Biochemist: The target is a transcriptional repressor from Bacteroidota, possibly just one domain of it.

Target sequence: MEHRISDLLKKHGLRSTTMREEVLRTFFAANKRALDHPELERRLPHADRITLYRTLKTFAEKGLIHEVVDGGLATKYALCPDSCTEHQHHDEHAHFHCQDCGKTICLEATATATVQVPTGFRVKQTHLVVEGSCDECF

Starting minibinder: SRYREVLKKMSDDDEEVFYDQYSQFLRENGVKFSDLTEEQRDEMLYRAYMLFLKAKADDKDGLSDDEKMYKVAKEVAEDFLRRLRQ

All structures and binding changes here are computed, not measured.

Which way does predicted binding move with D12V/E15R? Binder Asp12 grazes target Arg54, while Glu15 lies against that arginine in a salt bridge.

Structural biologist: Sharply downward, in the prediction. No reliable pose emerges. Swapping an acid for arginine beside target Arg54 probably turns attraction into repulsion, though Val12 may contribute.

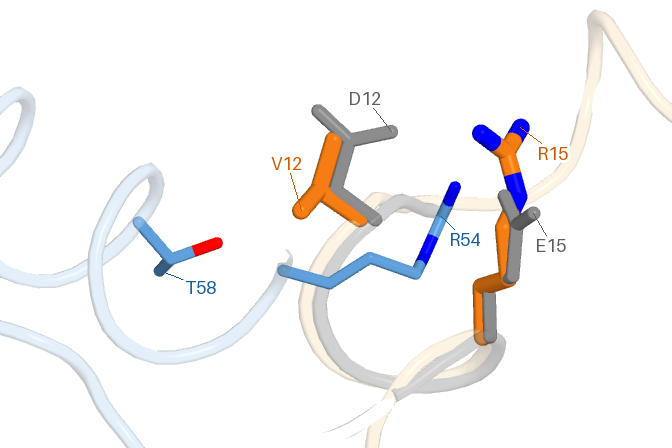
E15R and D12V near target Arg54 and Thr58, with old side chains gray, new ones orange and target residues blue. Here and below, any dashes link polar atoms that lie close in one sampled model; the text follows the consensus of the predictions, so the two can differ.

Biochemist: Is E15Y/L45M expected to increase binding, decrease it or leave it unchanged? It removes the same salt bridge, and binder Leu45 has no lasting target contact.

Structural biologist: Predicted binding decreases. The pose is uncertain; the lost charge pair could explain the drop, but so could the change in helix 3.

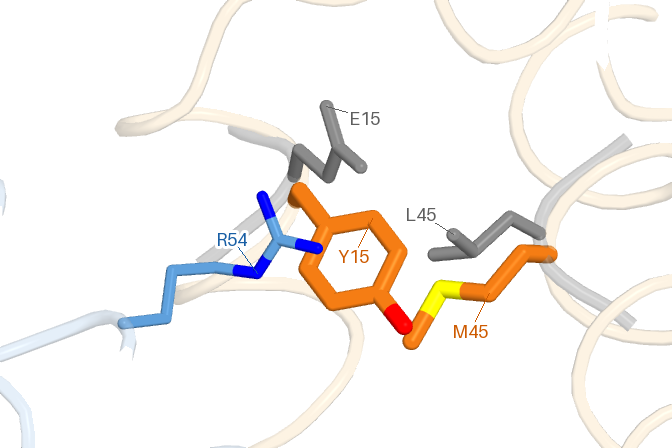
E15Y and L45M, with target Arg54.

Biochemist: Which is predicted to bind more strongly, E16F/F33M or the starting design? Binder Glu16 pairs with target Arg20 and hydrogen-bonds to Thr58; binder Phe33 meets target Asp48 through packing and a backbone hydrogen bond.

Structural biologist: The starting design, by a wide predicted margin. The mutant cannot be placed reliably, perhaps because phenylalanine cannot replace glutamate's polar bonds, though F33M may share the blame.

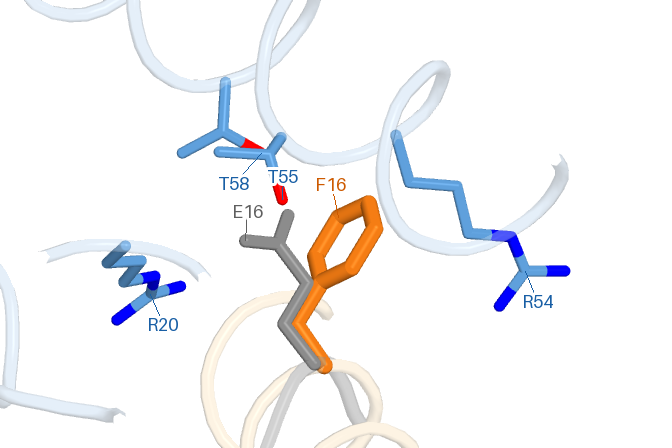
E16F with target Arg20, Arg54, Thr55 and Thr58.

Biochemist: Is K9G/S23A an upgrade? Binder Lys9 has no consistent partner, and Ser23 rests against target Asp48.

Structural biologist: No, it is predicted to be a sideways move and is not kept. Ala23 still touches target Asp48, suggesting the serine hydroxyl adds little.

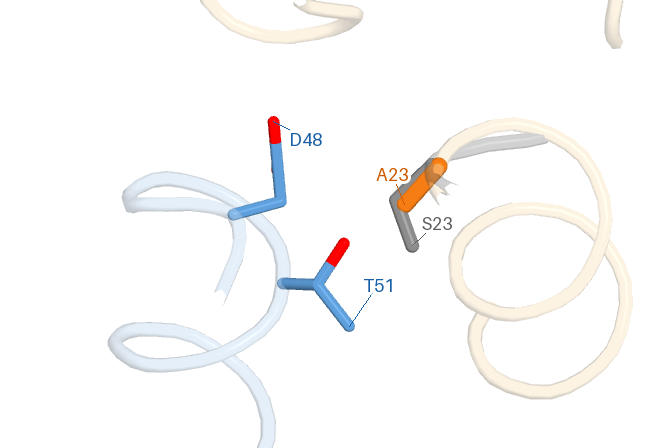
S23A with target Asp48 and Thr51.

Biochemist: Would D13N/E15Y strengthen the modelled grip? Binder Asp13 forms salt bridges with target Arg15 and Arg20, as binder Glu15 does with target Arg54.

Structural biologist: Yes, predicted binding strengthens greatly, making this the best design so far. The binder shifts: its Asn13 hydrogen-bonds to target Arg20, and its Tyr15 lies against target Ile50, Thr51 and Arg54. That arginine also gains packing from binder Asp12 and hydrogen bonds to the backbone of binder Leu7 and Met10. Some contacts go, including the bridge from binder Asp14 to target Arg15.

The ring plausibly suits the nonpolar parts of its neighbours. Yet E15Y does poorly alongside L45M, so its value may depend on Asn13 and the shift.

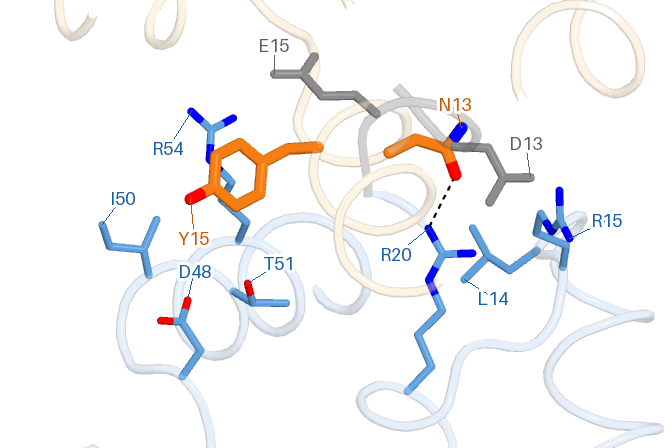
D13N and E15Y with target Arg15, Arg20, Ile50, Thr51 and Arg54.

Biochemist: Building on D13N/E15Y, gain, loss or no change from K8D/D12A? Binder Lys8 brushes target Arg54. Binder Asp12 now bridges target Arg54 and Lys57, near the like-charged Glu61.

Structural biologist: A large predicted loss, with no dependable pose. Losing those salt bridges may outweigh any relief from repulsion.

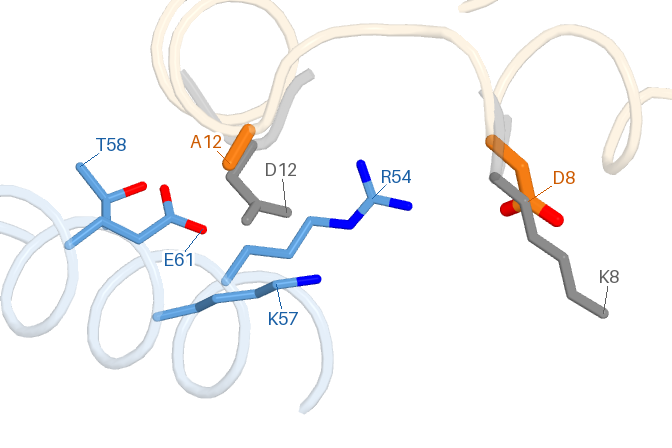
D12A and K8D with target Arg54, Lys57 and Glu61.

Biochemist: Where does L7A/D12E take predicted binding? It lengthens that bridging acid and shrinks binder Leu7, whose backbone bonds to target Arg54.

Structural biologist: Far downward in the model, leaving the pose unresolved. Glutamate may be too long here, or alanine may unsettle helix 1.

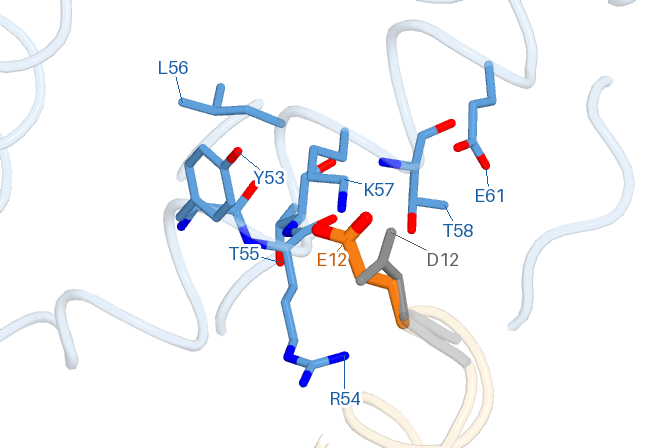
D12E overlaid on the earlier pose, with target Arg54, Lys57 and Glu61.

Biochemist: How would you classify N13Q/R41N? Binder Asn13 hydrogen-bonds to target Arg20, and binder Arg41 only skims target Asp48.

Structural biologist: As greatly decreased predicted binding. No clear pose results. The longer amide might miss its partner, but R41N cannot be excluded.

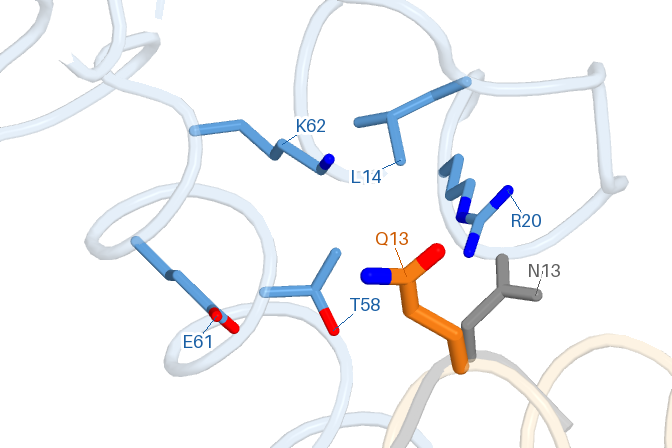
N13Q with target Leu14, Arg20 and Thr58.

Biochemist: How does Y15H/E16Q rank against the best design so far? Binder Tyr15 covers target Ile50, Thr51 and Arg54. Binder Glu16 pairs with target Arg20 and hydrogen-bonds to Thr55 and Thr58.

Structural biologist: Far below it in predicted binding. The placement is uncertain, but a smaller, more polar ring and a neutralized acid could both cost contacts.

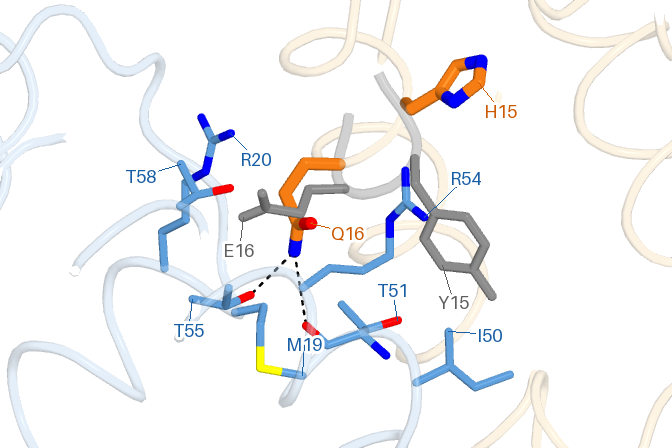
E16Q and Y15H with target Arg20, Ile50, Arg54 and Thr55.

Biochemist: Is Y15K/E16D, replacing the same ring and acid, an upgrade?

Structural biologist: No, a steep predicted downgrade, without a trustworthy pose. Lysine may repel target Arg54, and aspartate keeps the charge but has less reach.

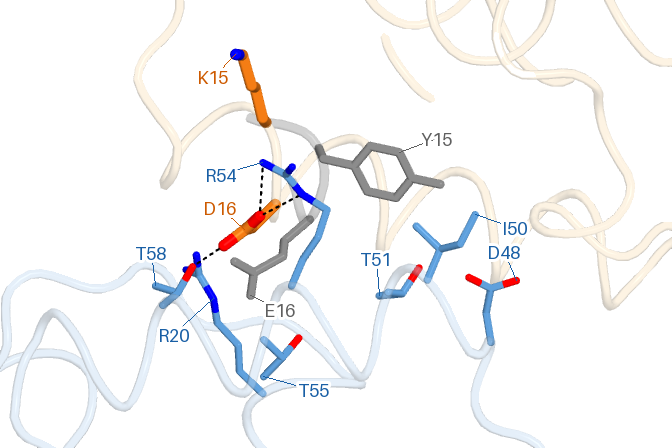
E16D and Y15K with target Arg20, Ile50, Arg54 and Thr55.

Biochemist: Would D20Q/D66E tighten the predicted hold? Binder Asp20 touches target Thr17 and hydrogen-bonds to the backbone and side chain of Thr18. Binder Asp66 grazes target Arg15.

Structural biologist: No, the modelled hold is far weaker and the pose unclear. A carboxylate suits the hydrogen-bond donors at the start of a target helix, and glutamine may be a poor substitute.

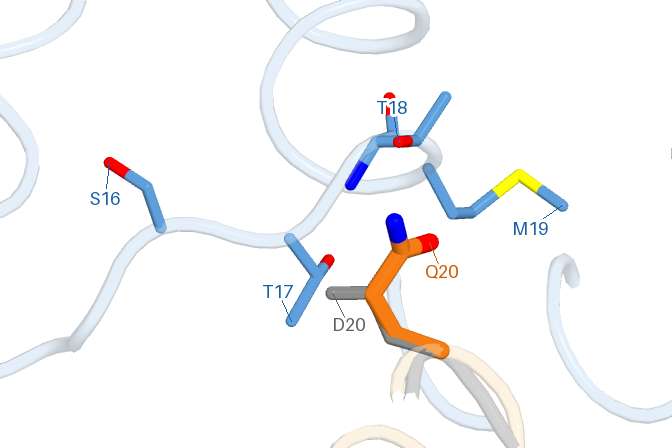
D20Q overlaid on the earlier pose, with target Thr17 and Thr18.

Biochemist: Gain, loss or no change from D12P/E16Q? These binder acids pair with target Arg54 and Lys57, and with target Arg20, respectively.

Structural biologist: A heavy predicted loss. No convincing complex appears, plausibly because both charges vanish; proline could also alter the backbone.

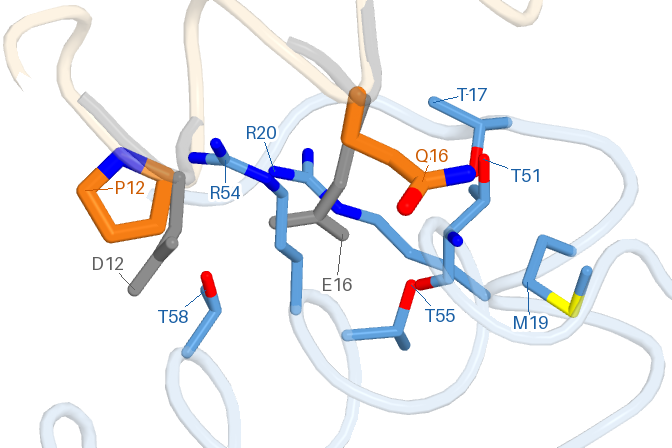
E16Q and D12P overlaid on the earlier pose, with target Arg20 and Arg54.

Biochemist: Which direction for D12Y/D20Q? Binder Asp12 holds target Arg54 and Lys57, while binder Asp20 bonds to target Thr18.

Structural biologist: Steeply downward, the model predicts. It gives no firm pose, but neutral replacements probably give up useful polar contacts at both sites.

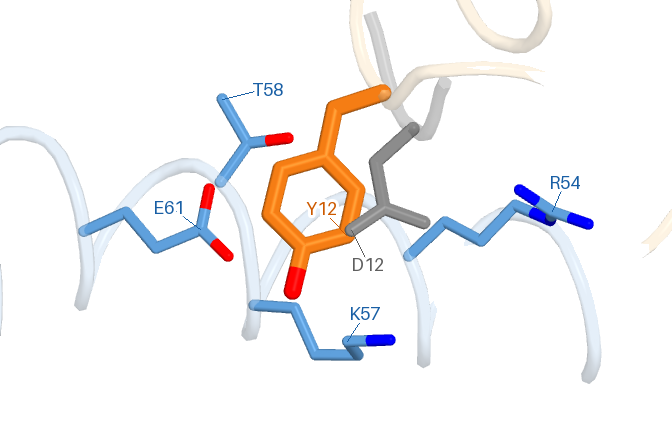
D12Y overlaid on the earlier pose, with target Arg54 and Lys57.

Biochemist: Is computed binding increased, decreased or unchanged by S11P/D66Y? Binder Ser11 just reaches target Arg54, and binder Asp66 brushes target Arg15.

Structural biologist: Increased, in the prediction, so both mutations join the best design so far. Binder Tyr66 rests against target Arg15, which loses its contact with binder Val17. Pro11 still only grazes target Arg54. Aromatic rings pair well with arginine, and proline may stiffen the loop before helix 2; either could supply the gain.

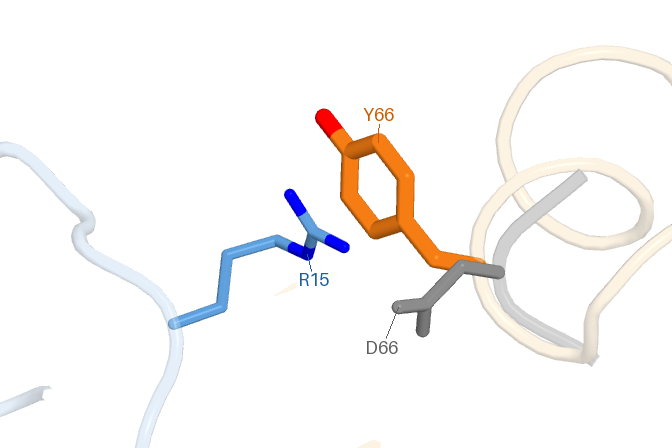
D66Y with target Arg15.

Biochemist: Which is expected to bind more strongly, that design or its Y15E/E16D mutant? Binder Tyr15 covers the target's Ile50 patch, and binder Glu16 engages target Arg20, Arg54, Thr55 and Thr58.

Structural biologist: The best design so far is predicted to be much stronger. The mutant shifts, and both new acids pair with target Arg54; Asp16 keeps target Arg20 and Thr58 but loses Thr55. Binder Asp14 regains target Arg15, while target Arg54 loses its bonds to the binder backbone and its packing with binder Asp12. The new salt bridges apparently cannot replace the close fit.

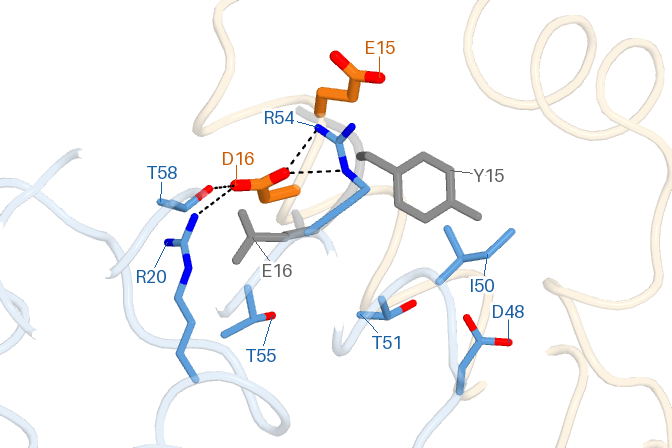
E16D and Y15E with target Arg20, Ile50, Arg54 and Thr58.

Biochemist: Is L7I/D12I an upgrade? Binder Leu7 offers its backbone to target Arg54, and binder Asp12 bridges target Arg54 and Lys57.

Structural biologist: No, a major predicted downgrade with no settled pose. Isoleucine cannot form those bridges, and its branching may also disturb helix 1.

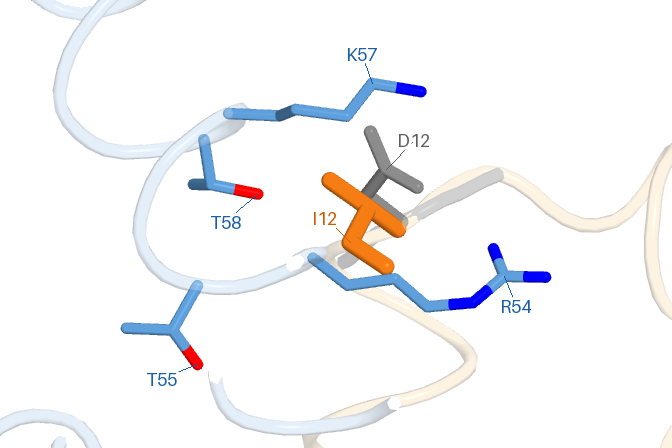
D12I overlaid on the earlier pose, with target Arg54 and Lys57.

Biochemist: Would E16S/Y66I strengthen the predicted grip? Binder Glu16 links target Arg20, Thr55 and Thr58, and binder Tyr66 leans on target Arg15.

Structural biologist: No, the computed grip weakens greatly. The pose is unreliable, but serine is probably too short to span those partners, and isoleucine offers arginine no aromatic face.

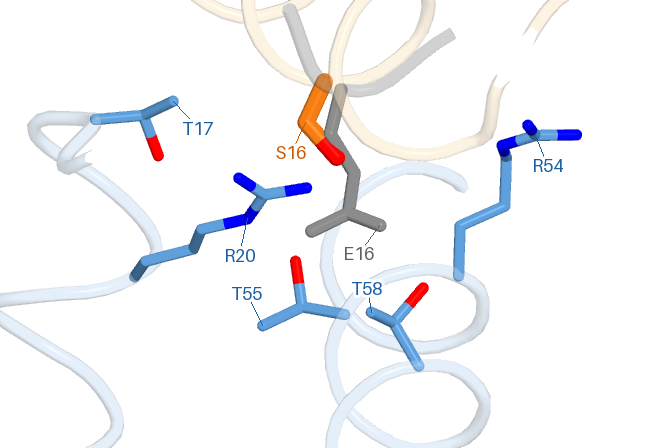
E16S with target Arg20, Thr55 and Thr58.

Biochemist: Which design comes out best overall?

Structural biologist: The one carrying S11P/D13N/E15Y/D66Y. It is predicted to bind far better than the start, with a confidently modelled interface.

Its sequence: SRYREVLKKMPDNDYEVFYDQYSQFLRENGVKFSDLTEEQRDEMLYRAYMLFLKAKADDKDGLSDYEKMYKVAKEVAEDFLRRLRQ

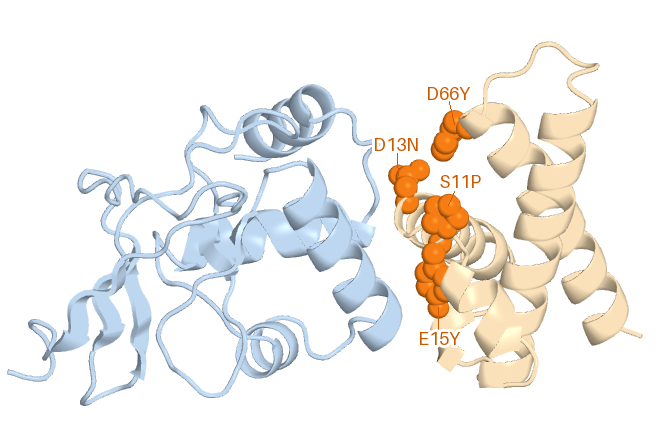
The final complex, with the target pale blue, the binder pale orange and side chains that differ from the start as orange spheres.

Biochemist: What does this target want from a binder?

Structural biologist: The predictions favor precisely placed acids along binder helix 2: Asp12 for target Arg54 and Lys57, Glu16 for target Arg20, Thr55 and Thr58, and Asp20 for target Thr18. They also favor neutral Asn13 together with Tyr15, whose ring covers target Ile50, Thr51 and Arg54 while that arginine bonds to the binder backbone at Leu7 and Met10. Binder Tyr66 against target Arg15, paired with Pro11, adds a further predicted gain.

Every mutant carries two mutations, so individual roles remain inferences. Still, the predictions argue against neutralizing or resizing those acids, lengthening Asn13, placing a positive charge at binder position 15, or trading its ring for another salt bridge.